A helical minibinder against the UPF0102 protein LBMAG06_06950

The target is LBMAG06_06950, a UPF0102 family protein from Actinomycetota, and the chain used here may be a single domain of it. The site lies mainly along its N-terminal helix, which mixes nonpolar and charged side chains, and extends to nearby loops. The binder is a helical miniprotein of 88 residues. All structures and binding effects described here come from computation, and none has been measured.

Target sequence: MTAHERAVVRMARARWAEDLVASTYQRDGYEIIARNWHCREGELDIVAVLQEARVKTIVVVEVRARASNYFGSALESVTPAKQKKLRSAAKKFLAKQSINYSAVRFDVASVMGVKIEIVRDAF

Starting binder sequence: DDFIEVLVKSIEDILELLLNNDMVDEEFVKNYQKKKDEIVKEAKNGDPGHEEKVIKKLEKIVEQLLKILDEYEEKEEKKKKKKKKKKK

Predicted starting complex, target first:
Amino acid sequence: MTAHERAVVRMARARWAEDLVASTYQRDGYEIIARNWHCREGELDIVAVLQEARVKTIVVVEVRARASNYFGSALESVTPAKQKKLRSAAKKFLAKQSINYSAVRFDVASVMGVKIEIVRDAF
Amino acid sequence: DDFIEVLVKSIEDILELLLNNDMVDEEFVKNYQKKKDEIVKEAKNGDPGHEEKVIKKLEKIVEQLLKILDEYEEKEEKKKKKKKKKKK
Repeated sequence: MTAHERAVVRMARARWAEDLVASTYQRDGYEIIARNWHCREGELDIVAVLQEARVKTIVVVEVRARASNYFGSALESVTPAKQKKLRSAAKKFLAKQSINYSAVRFDVASVMGVKIEIVRDAF
Repeated sequence: DDFIEVLVKSIEDILELLLNNDMVDEEFVKNYQKKKDEIVKEAKNGDPGHEEKVIKKLEKIVEQLLKILDEYEEKEEKKKKKKKKKKK
């Protein structure tokens, strides 16, 4: 298997995982406002908004696409270094938005096959 | 917003990626597209109670395609473990 074929496998799995996670958040009442947003500091897989009465929460969702032999939790797969990159990228994203918000939350979603595990407010 | 549409798009995207990279042939893609189309037709002609059954059938197709991807990745993971043992 070539390096190109490995990249195709990872791309296909990642696209499915992001679509499943985005659909799950939309069904739970979130609005998706960005996907695959990038800057120098890092990348944001999904950025969603939840409006609950007067409280508007920005939710950054880190999506992890897993092969069937994965046994770790969704939280254990996001290192402190990655968490720092996500916080920095979120700051830059929000600085460019014209959105009033009350809070920012970071979630981790792990996808294996058609199954999803979400850790809300993971860090 | 329609989860059936998300599943249909995902199946089409995976099949297209696999075909364009010569990982599957045209007959493989045609067979899965036919299965998908027949399932979607059931959703359009069925009662509201059929939607969950259609979703489950489409999810099964996604699972089958993802299993092919898992087999590729599992093969490469074993290869990387052997290289790590030799890299000393």

In the starting design, the binder's first helix lays F3 against target L20 and S23, V6 against D19 and S23, and L7 and S10 against W16, with L17 and N21 nearer the target's N-terminus. On the binder's third helix, V62, E63 and L66 meet a patch formed by target W16, G113 and V114. Further along, L69 rests on target V9, and acidic side chains pair with target R13 and R6. Each mutant carries one substitution and is compared with the template, the best design up to that point, which at first is the starting design.

The first-helix substitution S10R lowers computed binding. Like the serine, the arginine lies against target W16, and it adds a hydrogen bond to the backbone of target G113. The pose shifts: binder D13 gains a hydrogen bond to W16, while binder L7 leaves that ring and N21 loses its hydrogen bond to target H4. The new bonds may not repay the cost of bringing a charge into largely nonpolar surroundings.

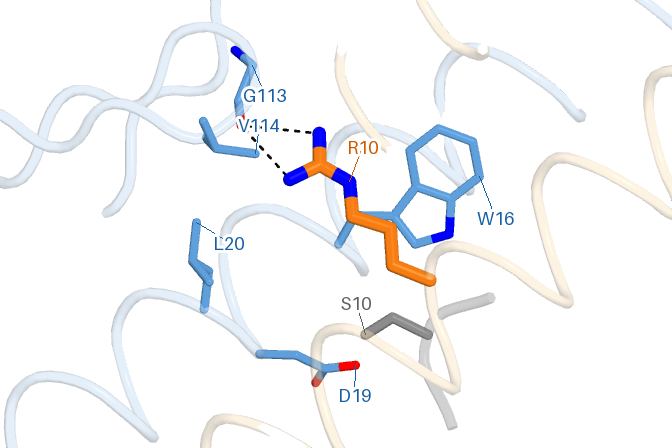
S10R near target W16, L20 and G113, with the old side chain in gray, the new one in orange and target residues in blue. Throughout, dashed lines are the polar contacts of just the one model drawn; the discussion ignores those that don't recur across predictions.

With E76L, on the third helix, computed binding stays about the same. The glutamate touches target M1 and forms a salt bridge with R6, whereas the leucine lies against T2 and R6. Binder E73 picks up a salt bridge with target R10, which may offset the lost one. The template is retained.

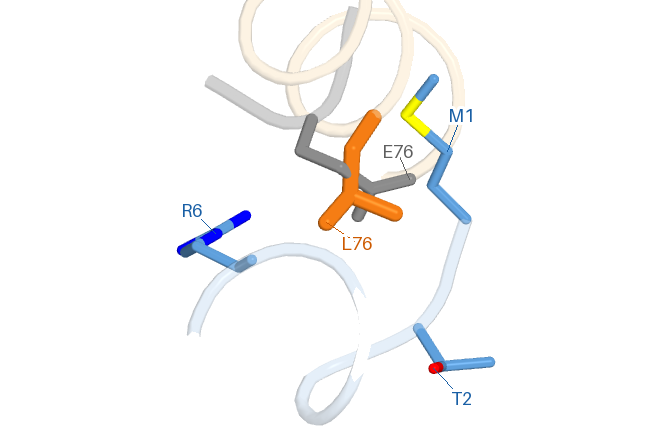
E76L with target M1, T2 and R6, the old binder laid onto the new pose.

E59P sends computed binding sharply down. The third-helix glutamate only grazes target V114, yet the proline mutant cannot be placed on the target with confidence. Proline lacks the amide hydrogen that helical hydrogen bonding requires, so a disturbed helix is a likelier cause than the loss of so light a contact.

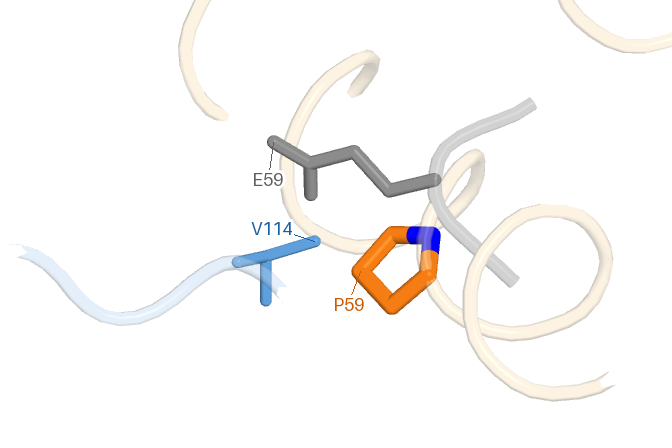
E59P beside target V114.

Computed binding goes down with V62W. Valine and tryptophan both touch target W16 and V114 from the third helix, but the neighbors rearrange: binder L7 and S10 lose W16, while D13 and I14 gain it. The large indole appears to change how the first helix sits without finding any new partner of its own.

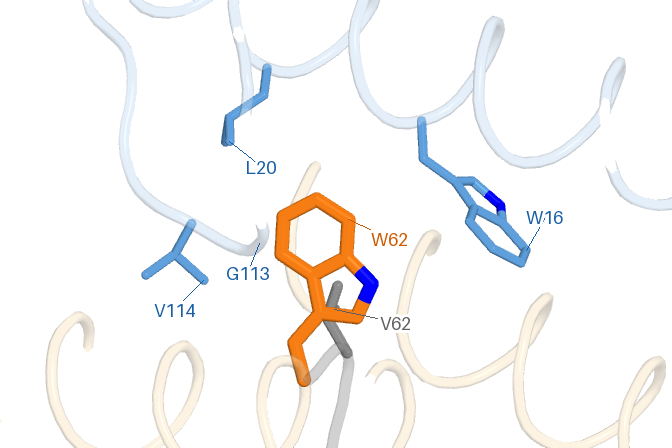
V62W among target W16, L20, G113 and V114.

For E59D, computed binding falls steeply. Aspartate keeps the negative charge on a side chain one carbon shorter, but the light touch on target V114 gives way to an uncertain binding arrangement. Charge alone is evidently not enough here. Aspartate is less favorable in helices than glutamate, which may contribute.

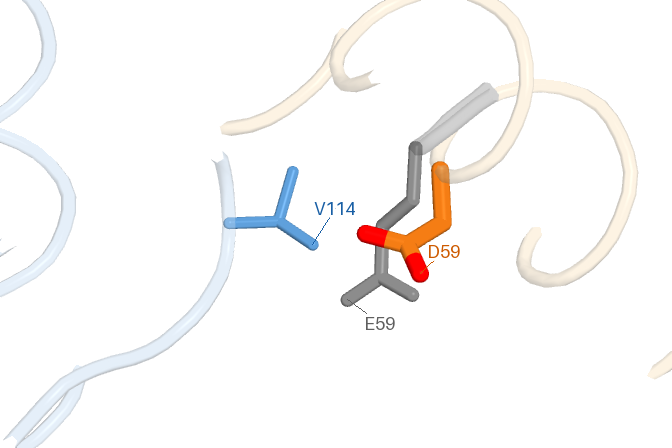
E59D beside target V114, the mutant laid onto the earlier design's pose.

L69Y brings a large drop in computed binding. The leucine makes a nonpolar contact with target V9, and with tyrosine the model finds no reliable placement for the binder. A rigid ring tipped with a hydroxyl may fit poorly in the space that leucine occupies.

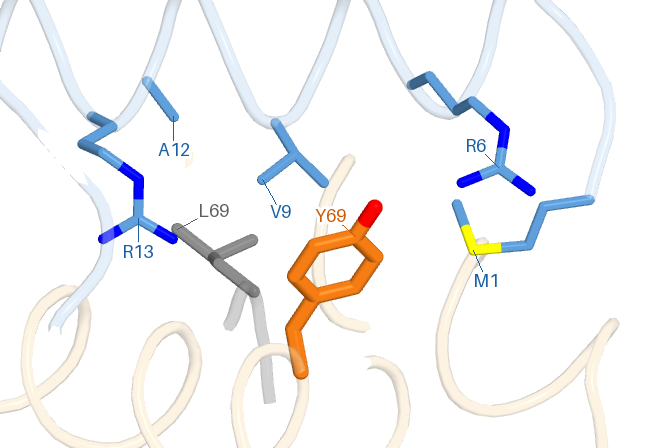
L69Y with target V9, A12 and R13 nearby.

When the first helix carries N21L, computed binding goes far down. The asparagine hydrogen-bonds to target H4 and touches V8. Leucine cannot make that bond and lies against the acidic E5 instead, while binder L7 and L17 lose their contacts with target W16 and A12. A polar side chain seems better suited to this edge of the site.

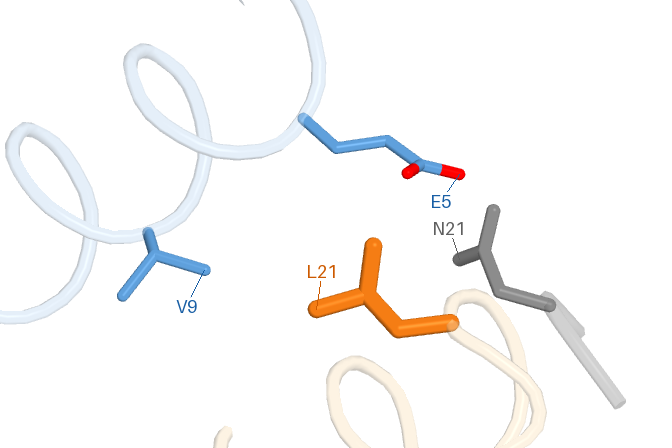
N21L with target E5 and V9, the old binder laid onto the new pose.

L69Q reduces computed binding greatly, and the mutant has no well-defined position on the target. Glutamine is close to leucine in size, but it offers a polar amide where target V9 had a hydrocarbon partner. This suggests that nonpolar character matters here as well as fit.

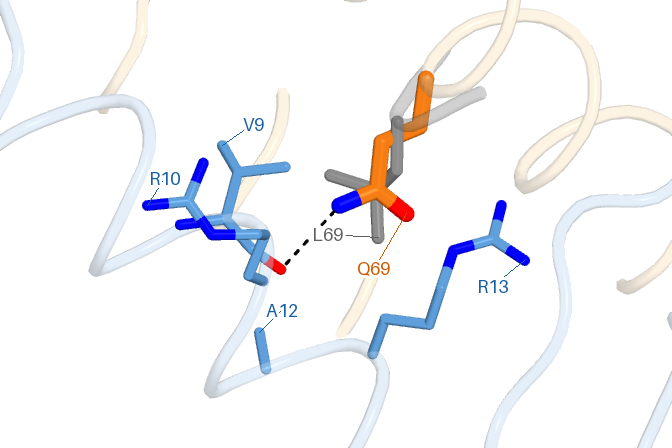
L69Q amid target V9, R10, A12 and R13.

After F3Q, computed binding is lower. Near the start of the first helix, the phenylalanine covers target L20 and S23, whereas the glutamine merely brushes R27. The likely cost is the nonpolar cover that the ring gave this part of the target helix.

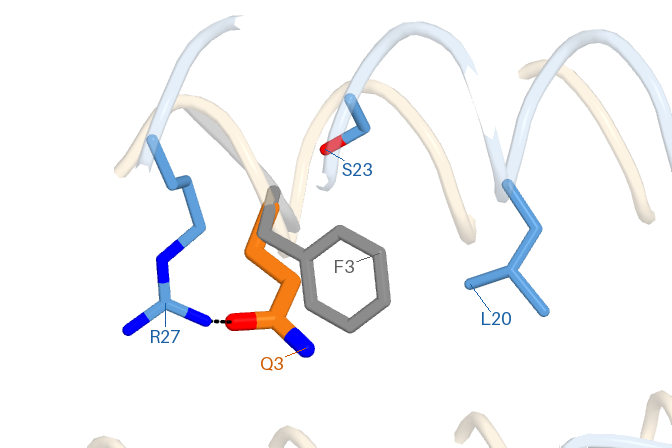
F3Q facing target L20, S23 and R27.

With L69A, computed binding drops a long way. Alanine favors helices and is nonpolar, but its methyl group is probably too short to replace leucine against target V9, and the docking again becomes uncertain. Taken together, the tyrosine, glutamine and alanine mutants suggest a need for a medium-sized aliphatic side chain.

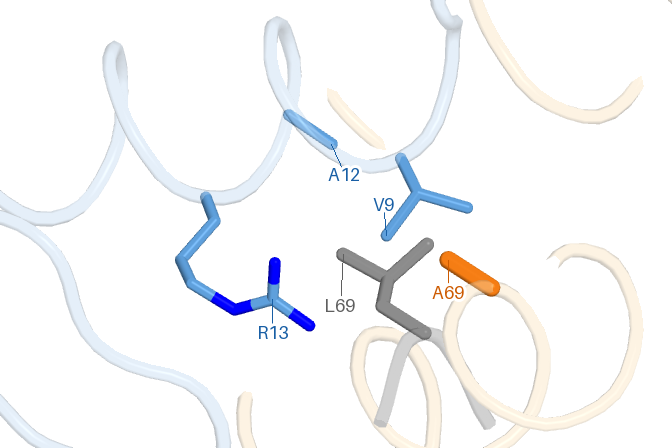
L69A near target V9, A12 and R13.

The charge reversal E63K takes computed binding well below that of the template. The glutamate lies against target V114, and no dependable model of the complex emerges with lysine. Added positive charge may be unwelcome on a site rich in arginine, but E63 has no salt bridge to lose, so the contacts leave the cause open.

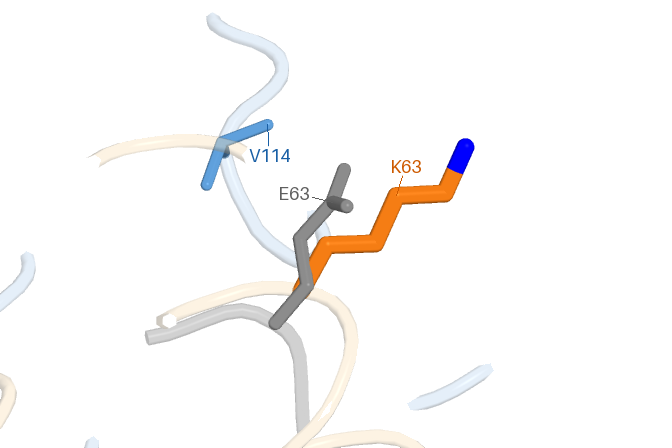
E63K beside target V114.

S10M raises computed binding, and this mutant becomes the template. The serine touches only target W16, while methionine spans W16 and L20. The pose shifts, bringing binder V6 onto L20 and giving hydrogen bonds from binder D13 to W16 and from the F3 backbone to target S23. Binder L7 loses W16, L17 loses target A12, and N21 gives up its bond to target H4. Most of these changes also accompany S10R, so the advantage probably lies in an uncharged, flexible side chain that joins two nonpolar target residues.

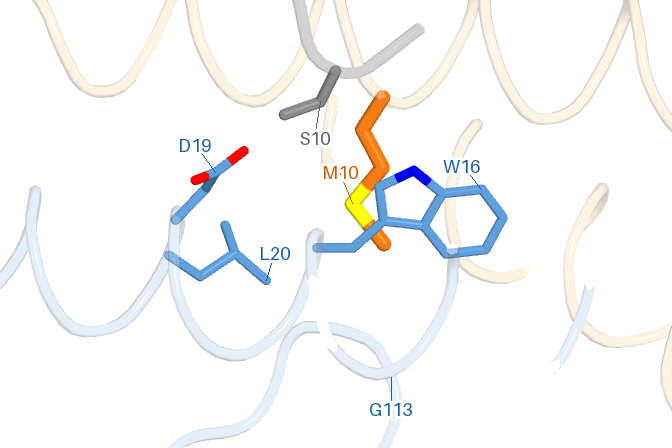
S10M among target W16, D19, L20 and G113.

Computed binding goes up with F3M, which is carried forward alongside S10M as the new template. In the shifted pose the phenylalanine touches target L20, S23 and R27. Methionine keeps S23, R27 and the backbone hydrogen bond to S23, but gives up L20, which binder V6 and M10 now cover. No new contact explains the gain. Methionine may simply fit more easily than a rigid ring while keeping the nonpolar character that glutamine lacks, although F3Q was made on the earlier template.

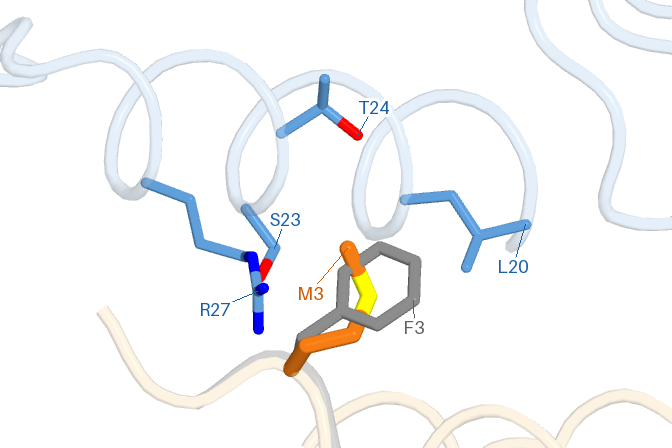
F3M facing target L20, S23, T24 and R27.

V62E causes a steep decline in computed binding. The glutamate still touches target V114, as the valine does, but it sets a carboxylate against a nonpolar side chain, probably at the cost of shedding water. Together with V62W, this points to a position suited to something both compact and hydrophobic.

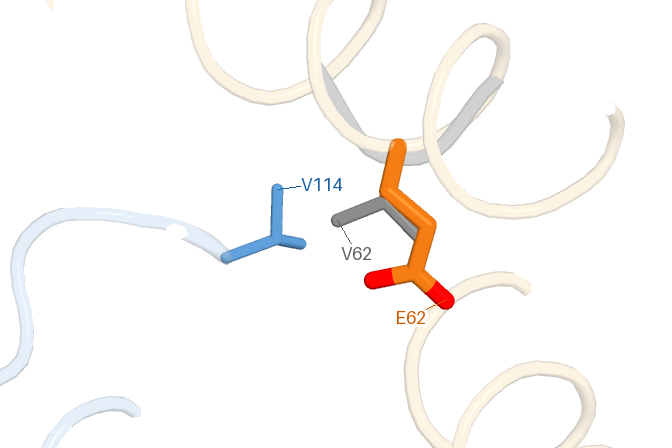
V62E beside target V114.

With V6F, computed binding goes down by a wide margin. Phenylalanine meets the same target residues as valine, D19 and L20. However, binder M10 loses L20, and binder M3 moves onto L20 while losing its backbone hydrogen bond to target S23. The ring seems to crowd its neighbors out of their earlier arrangement.

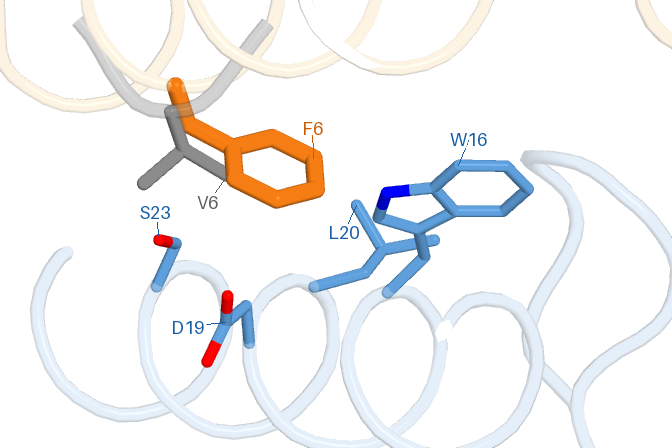
V6F among target W16, D19, L20 and S23.

E59Y lowers computed binding. In this template the glutamate rests against target V114, and the tyrosine does too, but binder V6 loses target L20 and binder D13 loses its hydrogen bond to target W16. The added bulk may be passed on as a displacement of the first helix. None of the replacements tried at position 59 matches glutamate, although the reasons probably differ.

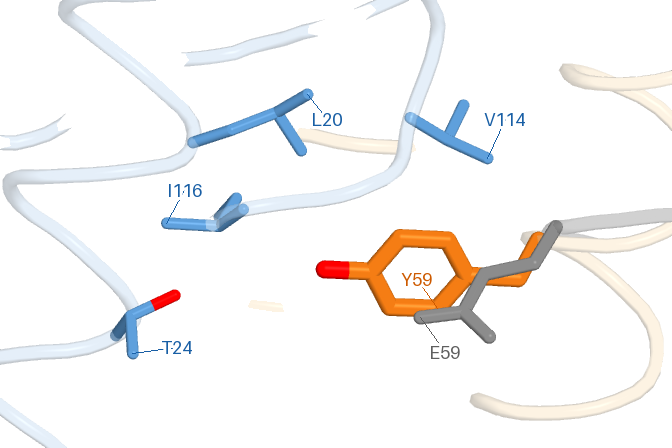
E59Y with target L20, T24, V114 and I116.

E74K leaves computed binding essentially level, and the template stands. This third-helix glutamate has no lasting contact with the target, and the lysine only skims target S68. The contrast with E63K suggests that the effect of a charge reversal depends on how closely the position meets the target.

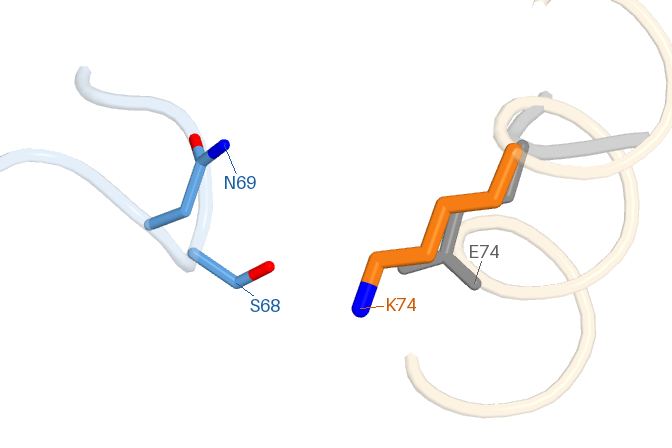
E74K near target S68 and N69.

For K88Q, computed binding hardly moves, and the substitution is not kept. Neither lysine nor glutamine holds a contact with the target from the loop at the binder's C-terminus. An unfavorable approach between binder K9 and target R15 disappears in this mutant, without evident benefit.

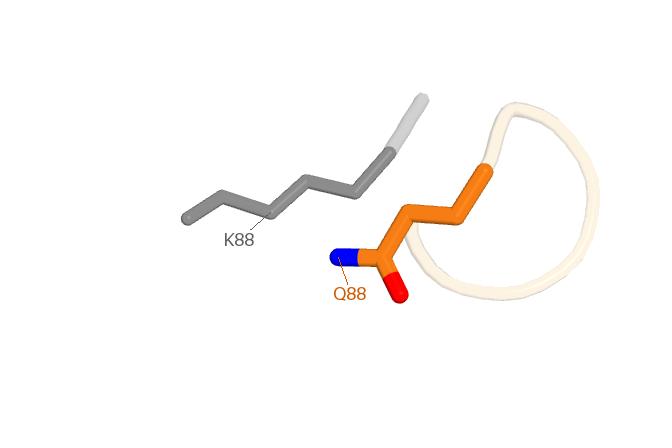
K88Q with the old binder laid onto the new pose and no target residue close enough to be drawn.

The best design overall combines S10M and F3M. Its computed binding is far above that of the starting design, and its interface is predicted with confidence.

Final binder sequence: DDMIEVLVKMIEDILELLLNNDMVDEEFVKNYQKKKDEIVKEAKNGDPGHEEKVIKKLEKIVEQLLKILDEYEEKEEKKKKKKKKKKK

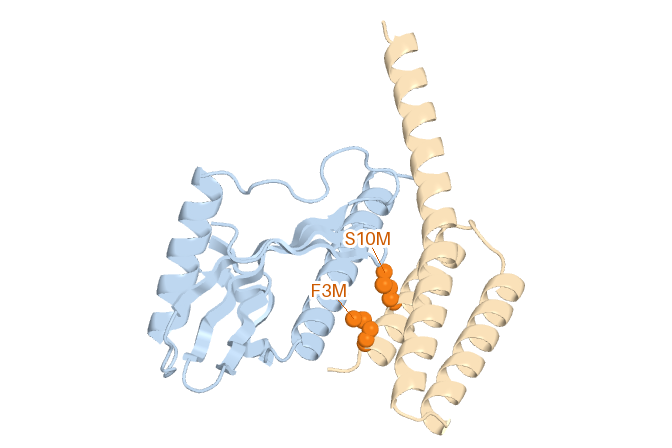
The final complex, with the target in pale blue, the binder in pale orange and the side chains that differ from the start as orange spheres.

The predictions favor a binder that surrounds target W16 and L20 with well-fitted nonpolar side chains. In the final model, binder M10 spans both, with I14, L17, L66 and L69 also against W16. Methionine is preferred at binder positions 3 and 10, compact valine at 6 and 62, and leucine at 69, where it also meets target V9 and R13. Glutamate is favored at binder positions 59 and 63, beside target V114. Around this core, binder D13, E52, D70 and E73 form salt bridges with the target's arginines, although no substitution tests them directly.

The changes predicted to do harm are large rings at binder positions 6, 59, 62 and 69, a charge at 10 or 62, glutamine at 3 or 69, and alanine at 69. Proline or aspartate at 59 and lysine at 63 are also disfavored, as is leucine at 21 in the starting pose. Binder positions 74, 76 and 88 tolerate the substitutions tried, with no clear gain in computed binding.